Single substitutions in a minibinder against UPF0235 protein ENF58_00035

The target was UPF0235 protein ENF58_00035 from Candidatus Altarchaeota.

Target sequence: MLECIREGKKGVLVDIRVIPNSKKEGLGYDKFGKRLKLRISSPATDGRANKQLIRIFSDLFGNCEIILGKFSRKKTILVRNWDIEHISRILGDRLDLGDDLDDIY

Starting binder sequence: MTPEEFAERIEILGFEVDEELMEAVNLVFELVEKYNLSEETRYKLYDGVLMALDEYNITVTADTVYAIFRRLIQ

Computed backbone of the complex, before any changes:
Amino acid sequence: MLECIREGKKGVLVDIRVIPNSKKEGLGYDKFGKRLKLRISSPATDGRANKQLIRIFSDLFGNCEIILGKFSRKKTILVRNWDIEHISRILGDRLDLGDDLDDIY
Amino acid sequence: MTPEEFAERIEILGFEVDEELMEAVNLVFELVEKYNLSEETRYKLYDGVLMALDEYNITVTADTVYAIFRRLIQ
Repeated sequence: MLECIREGKKGVLVDIRVIPNSKKEGLGYDKFGKRLKLRISSPATDGRANKQLIRIFSDLFGNCEIILGKFSRKKTILVRNWDIEHISRILGDRLDLGDDLDDIY
Repeated sequence: MTPEEFAERIEILGFEVDEELMEAVNLVFELVEKYNLSEETRYKLYDGVLMALDEYNITVTADTVYAIFRRLIQ
């Protein structure tokens, strides 16, 4: 469904843009960057954003791994043992269509 | 991270690791060792190469690796 969710060789790949230091945590979609937009409260430094990202996705799908973007807001994660249709539906159902807080600044 | 682990990430992203690409991978780790790159810098080099393949659809060669490396150490 979303272009940010794609089949990889050893599992499903999810392309993410992390928005750290957010008061409102949530999941959106960045249509311009074609990335899942993940708002988290943690700062970008000290690996805290990575730990929160992995916790969120592990709670949903079990074991996952950041394969690209360890020190970048642009990340790609690998989700094993799930098919792409199920991942797409679960993430799509969780998209907050009212997550347009970018309109507020 | 090892050259073998990096090559696996390339395969996970959907790319075949031929001899020329493996030579480029080996060069990445040669540069990490030779210049004693910090954890942050070496991961920027890893990600630069992976992004060249995955997002930018660039054929990665030794010249590609050197170009990315030079930008990182400026």

Every structure and outcome below reflects how a prediction model saw the interface, and none was measured in a laboratory.

The first mutant carried E11Y, in helix 1 of the binder, where the glutamate only grazed target K9. It was a better predicted binder than the starting sequence and became the working design. Y11 rested against target K9 and K10, and binder D47 gained a hydrogen bond to the backbone of target K70. Lysine has a long hydrocarbon stem beneath its charge, and the ring probably helped by covering these stems.

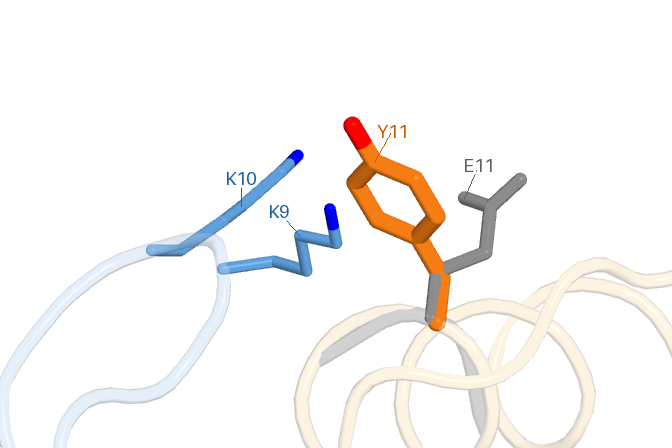
E11Y beside target K9 and K10, with the old side chain in gray, the new one in orange and target residues in blue. These views use one predicted model apiece and draw its polar contacts as dashes; the description keeps to bonds found in a majority of the models.

In helix 3, D47Y replaced an aspartate that lay against target L68 and hydrogen-bonded to the backbone of G69 and K70. Predicted affinity fell sharply, and D47 was kept. The tyrosine touched target L68, G69 and S72 and hydrogen-bonded to S72, but the backbone bonds were gone and binder E40 lost contact with target F71. The added bulk apparently could not replace a small polar group fitted to the target loop.

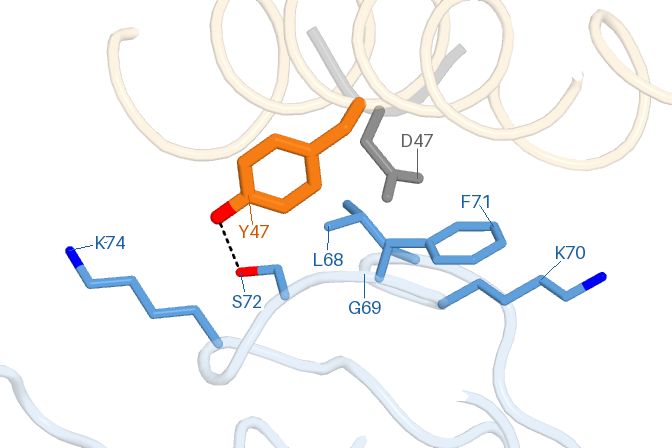
D47Y with target L68, G69, K70, F71, S72 and K74.

Y11W enlarged the binder ring that covered target K9 and K10. Predicted binding was essentially unchanged, so the working design retained Y11. Tryptophan met the same lysines, while binder D47 gained contact with target G69 and binder E55 formed a salt bridge with target K74. Tyrosine seemed already to supply as much aromatic surface as this site could use.

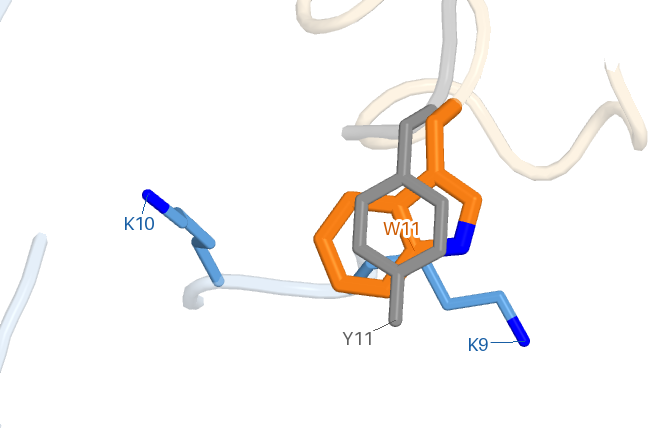
Y11W next to target K9 and K10.

The substitution L50D put a carboxylate in place of a helix 3 leucine that leaned on target L68. The mutant was a much poorer predicted binder and was set aside. D50 still touched L68, and binder M51 and E55 both reached target K74, but binder L13 lost its contact with target I67. The likely cost was that of holding a charge, partly stripped of water, against a hydrophobic side chain.

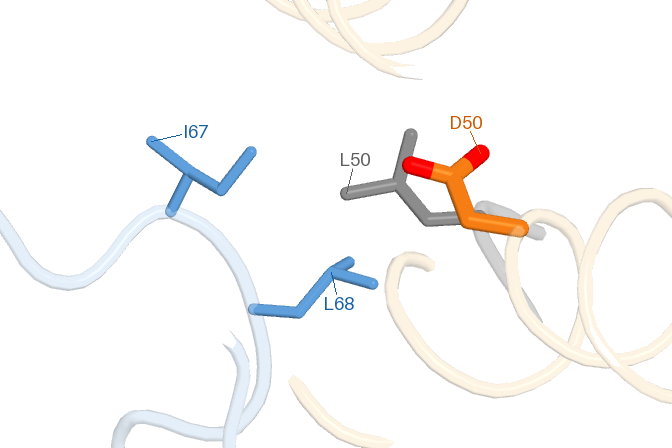
L50D with target I67 and L68.

Y11I exchanged the ring lying across target K9 and K10 for a branched aliphatic side chain. This was predicted to weaken binding, and tyrosine stayed. Isoleucine reached K9 but not K10, and helix 3 contacts shifted around target L68, G69 and F71. Taken with the glutamate and tryptophan results, this suggested that position 11 benefited from a ring broad enough to span both lysines, more than from hydrophobicity alone.

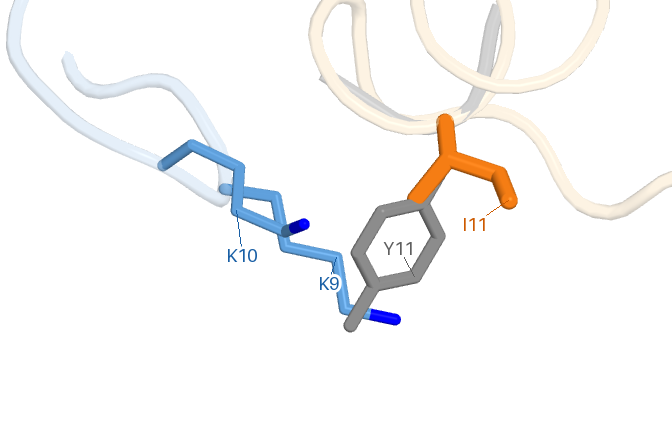
Y11I beside target K9 and K10.

D54N removed the charge from a helix 3 aspartate that formed a salt bridge with target R6 but also sat near the negative charge of target D15. Predicted affinity fell, and the substitution was dropped. Asparagine hydrogen-bonded to R6 and touched target L68, while binder D47 shifted its packing from L68 to G69. The salt bridge was probably worth more than any relief from repulsion.

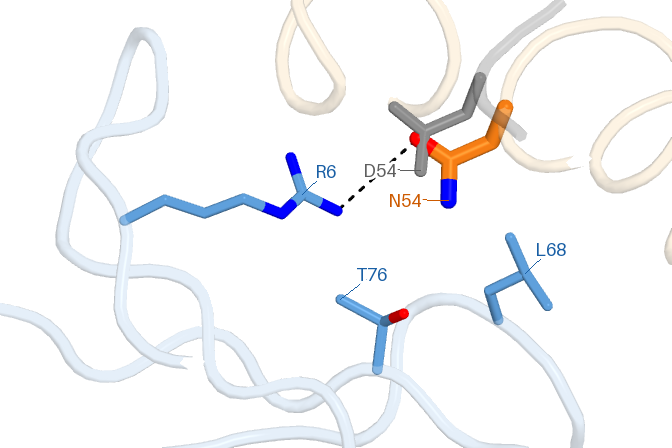
D54N with target R6, L68 and T76.

Back in helix 1, L13A shortened the binder leucine that contacted target I67. It was predicted to impair binding severely and was not kept. The model could no longer place the binder reliably, leaving no new contacts to interpret. Plausibly the leucine supplied a hydrophobic anchor that a methyl group was too small to provide.

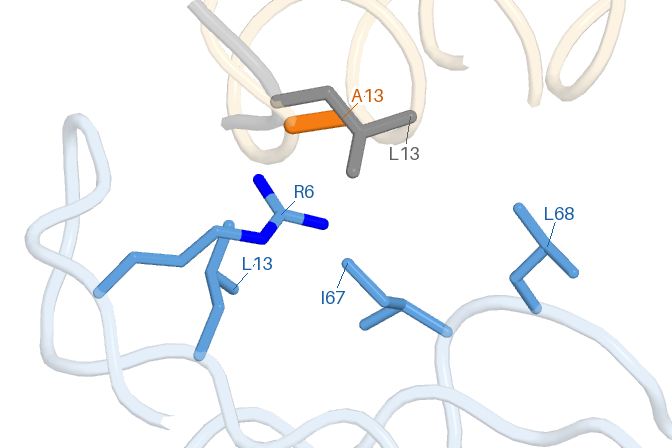
Binder substitution L13A among target R6, L13, I67 and L68.

G14L added a side chain in the loop after helix 1, where the glycine made only a glancing contact with target K9. The result was a far poorer predicted binder, so G14 remained. No dependable binding arrangement emerged. Glycine can adopt backbone angles that strain other residues, and it may have mattered more for the shape of the loop than for any contact.

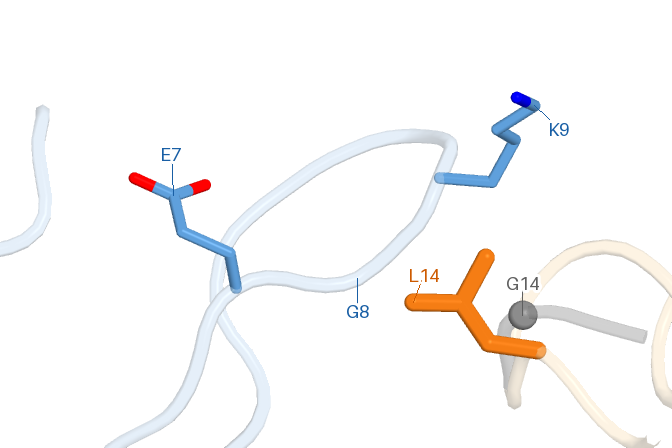
G14L near target E7, G8 and K9.

With D54F, an aromatic ring replaced the binder aspartate paired with target R6. Predicted affinity dropped steeply, and the working design stood. Phenylalanine lay against R6 but could offer neither a salt bridge nor a side-chain hydrogen bond. That may explain why it fared worse than asparagine, which had preserved a polar link.

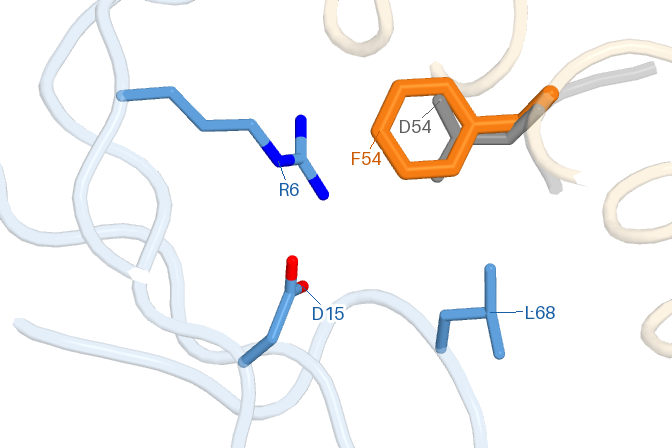
D54F with target R6, D15 and L68.

D54W placed a still larger ring at the same position, again removing the charge beside target R6 and D15. Predicted affinity held about level, and D54 was retained. Tryptophan spread over target R6, L13, D15 and L68 and hydrogen-bonded to D15 and T76, although binder E39 no longer packed against target F71. Its wider surface and its ring NH, which phenylalanine lacks, probably made up for the missing salt bridge.

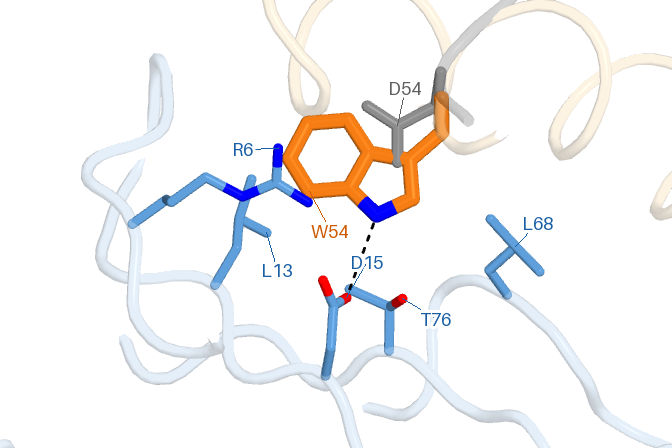
D54W among target R6, L13, D15, L68 and T76.

M51I altered a helix 3 methionine that rested on target L68. The substitution was predicted to strengthen binding and joined E11Y in the working design. Isoleucine touched the same leucine. Elsewhere, binder D54 was no longer close to target D15, and binder D47 lost its hydrogen bond to the K70 backbone. These contacts did not clearly explain the gain, though a less flexible side chain or reduced charge repulsion might have contributed.

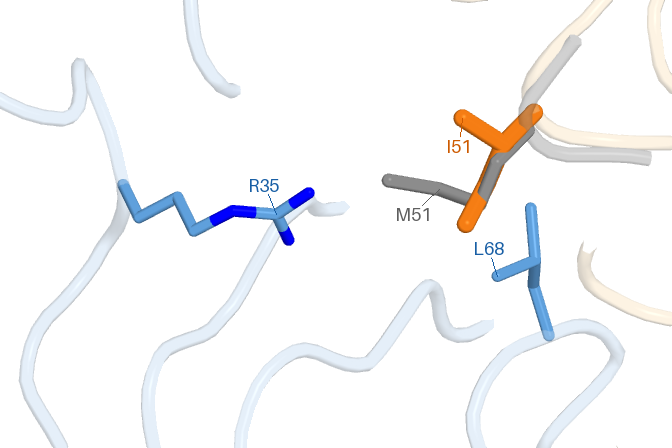
M51I with target R35 and L68.

G14R introduced a long, positive side chain at the binder glycine that brushed target K9. Binding was predicted to weaken greatly, and the mutant was discarded. As with leucine, the binder's placement became uncertain. Repulsion from K9 was possible, but the similar result with an uncharged residue pointed toward the loss of glycine itself.

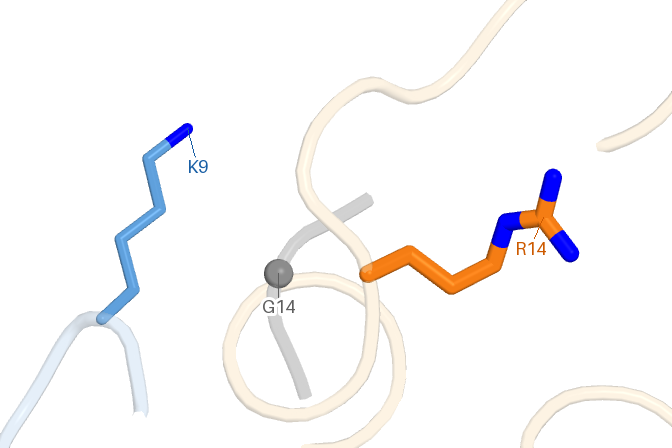
G14R beside target K9.

L13F enlarged the binder leucine whose packing partner was target I67. Predicted affinity rose, and F13 was carried forward with Y11 and I51. The ring kept the I67 contact and extended to target L13, L68 and T76. It appeared to fill a largely hydrophobic patch on the target's strands more completely, which agreed with the heavy loss on shortening this residue to alanine.

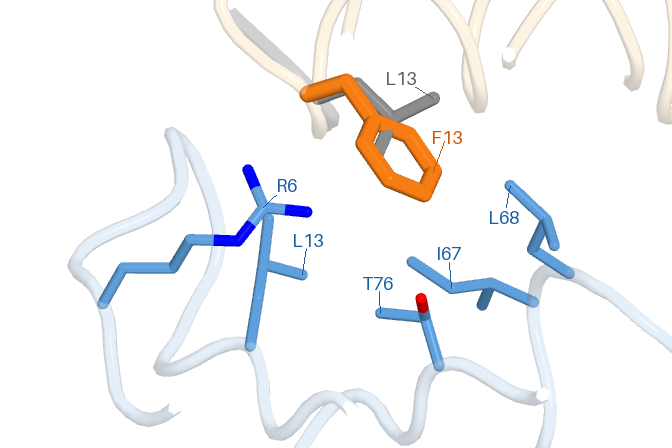
Binder substitution L13F among target R6, L13, I67, L68 and T76.

L50F made the same exchange in helix 3, at a binder leucine in contact with target L68. This mutant was a much poorer predicted binder, and L50 stayed. The ring still met L68, but binder I51 lost that contact and binder R9 no longer packed against target I67. New contacts from binder F13 to target R6 and from binder E55 to target R35 did not compensate. The ring probably crowded a site that leucine already filled.

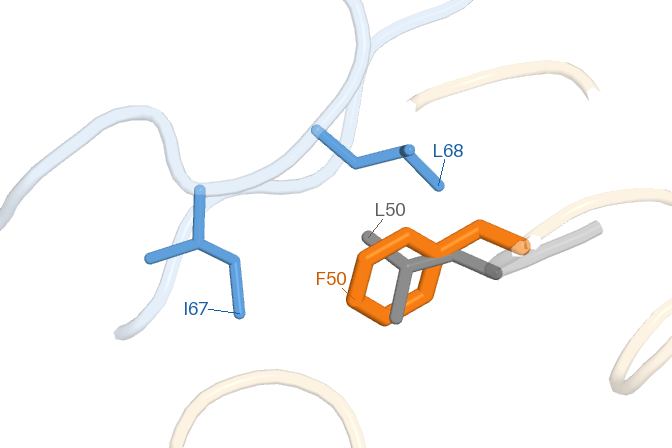
L50F next to target I67 and L68.

D47L put a nonpolar residue of similar size in place of the aspartate that touched target L68 and hydrogen-bonded to the G69 backbone. Predicted affinity fell a long way, leaving the working design as it was. The model found no trustworthy arrangement for the complex. Because leucine roughly resembles aspartate in shape, the loss suggested that the polar group was what mattered.

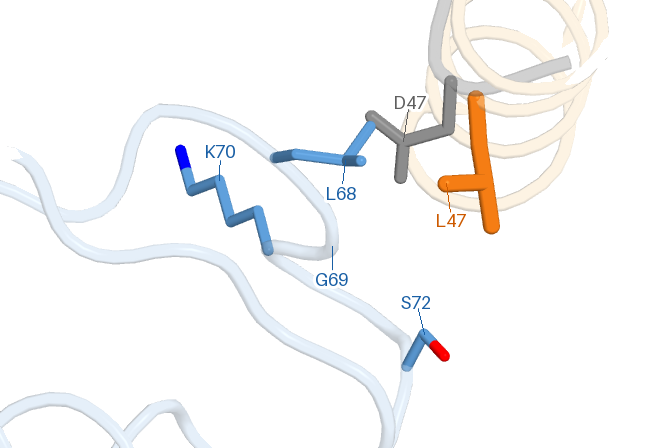
D47L with target L68, G69, K70 and S72.

In D47F, phenylalanine replaced the same binder aspartate beside target L68 and G69. It was predicted to impair binding badly and was not adopted. Again the binder could not be positioned with confidence. Tyrosine, leucine and phenylalanine all lack the carboxylate, so the simplest reading was that this target loop favored a compact hydrogen-bond acceptor.

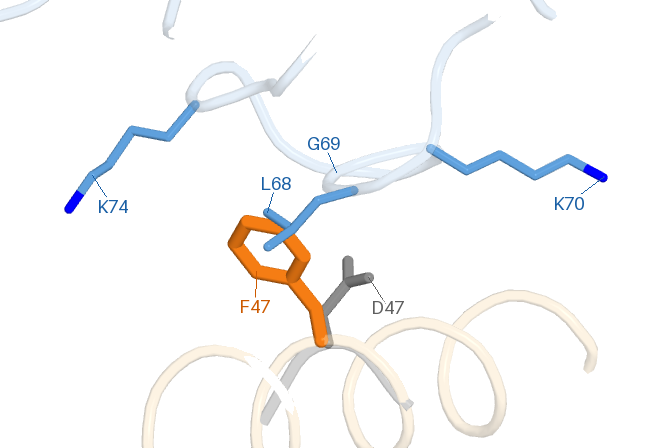
D47F, with the mutant laid onto the earlier design's pose, beside target L68, G69, K70 and K74.

F13S substituted a small polar residue for the binder ring that contacted target L13, I67, L68 and T76. A large fall in predicted affinity followed, and F13 was kept. The modelled complex was too uncertain to yield contacts. Still, the order at this position, with phenylalanine above leucine and both far above the small residues, implied a need for hydrophobic bulk.

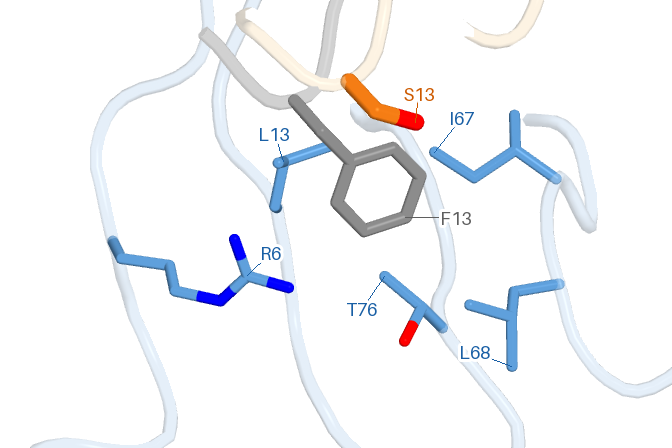
Binder substitution F13S among target R6, L13, I67, L68 and T76.

K44E reversed the charge of a helix 3 lysine that only skimmed target F71. It made no appreciable difference to predicted binding and was not carried forward. The glutamate had no persistent contact with the target. Position 44 presumably lay too far toward the rim of the interface for its charge to count.

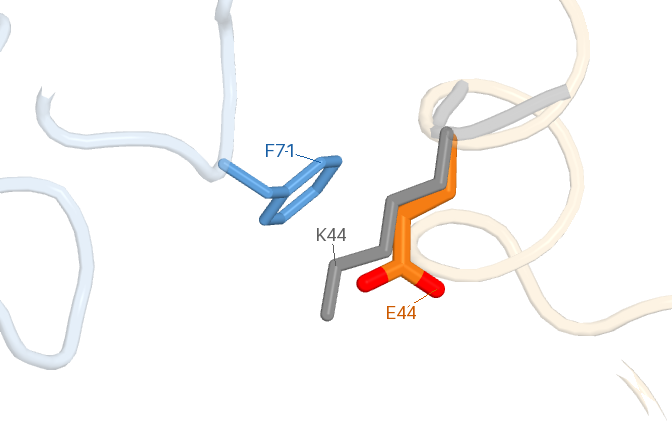
K44E near target F71.

G14V placed a branched side chain at the loop glycine that lightly touched target K9. The mutant was a far poorer predicted binder, and glycine was retained. Valine itself still only grazed K9, but binder E8 lost its salt bridge to target K10 and Y11 came away from both lysines. Instead, binder I12 met target I67 and binder F15 met target K9. This rearrangement supported the inference that a side chain at position 14 disturbed how helix 1 was seated.

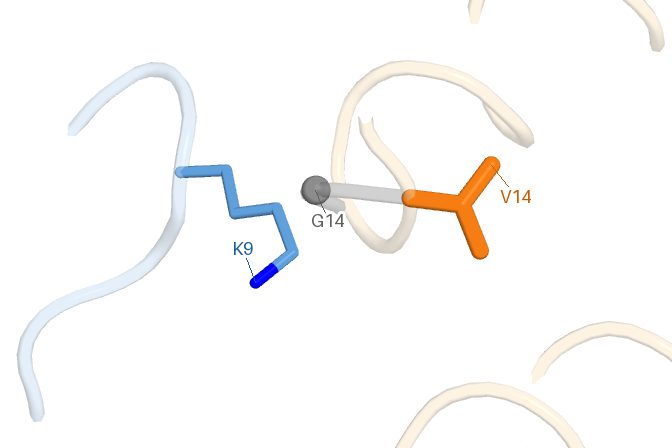
G14V beside target K9, with the old binder laid onto the new pose.

The best design overall was E11Y+L13F+M51I. It was a far better predicted binder than the starting sequence, and its interface was modelled with confidence.

Final binder sequence: MTPEEFAERIYIFGFEVDEELMEAVNLVFELVEKYNLSEETRYKLYDGVLIALDEYNITVTADTVYAIFRRLIQ

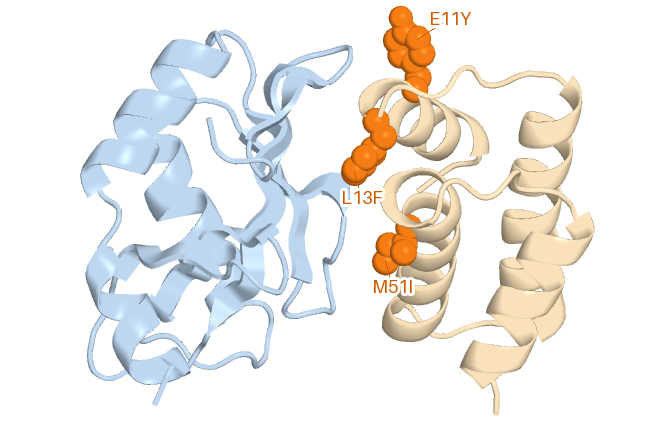
The whole final complex, with the target in pale blue, the binder in pale orange and the side chains that differ from the start as orange spheres.

The predictions favored a binder that fitted hydrophobic side chains closely around target I67 and L68. Of the residues tried, this meant phenylalanine at binder position 13, leucine at 50 and isoleucine at 51. Beside that core they favored an aromatic ring at 11 across target K9 and K10, glycine at 14, and aspartate at 47 to bond with the backbone of target G69. At 54, aspartate paired with target R6, and only tryptophan matched it.

Other contacts in the final interface were never tested by substitution. Binder E8 and E39 formed salt bridges with target K10 and K70, respectively, binder R9 and I12 hydrogen-bonded to the target backbone, and binder E39, E40 and Y43 gathered around target F71. The changes to avoid, according to the predictions, were a small residue at 13, replacement of the glycine at 14, a hydrophobic or aromatic residue at 47, a negative charge or a ring at 50, and loss of the charge at 54 without enough new packing and hydrogen bonding to repay it.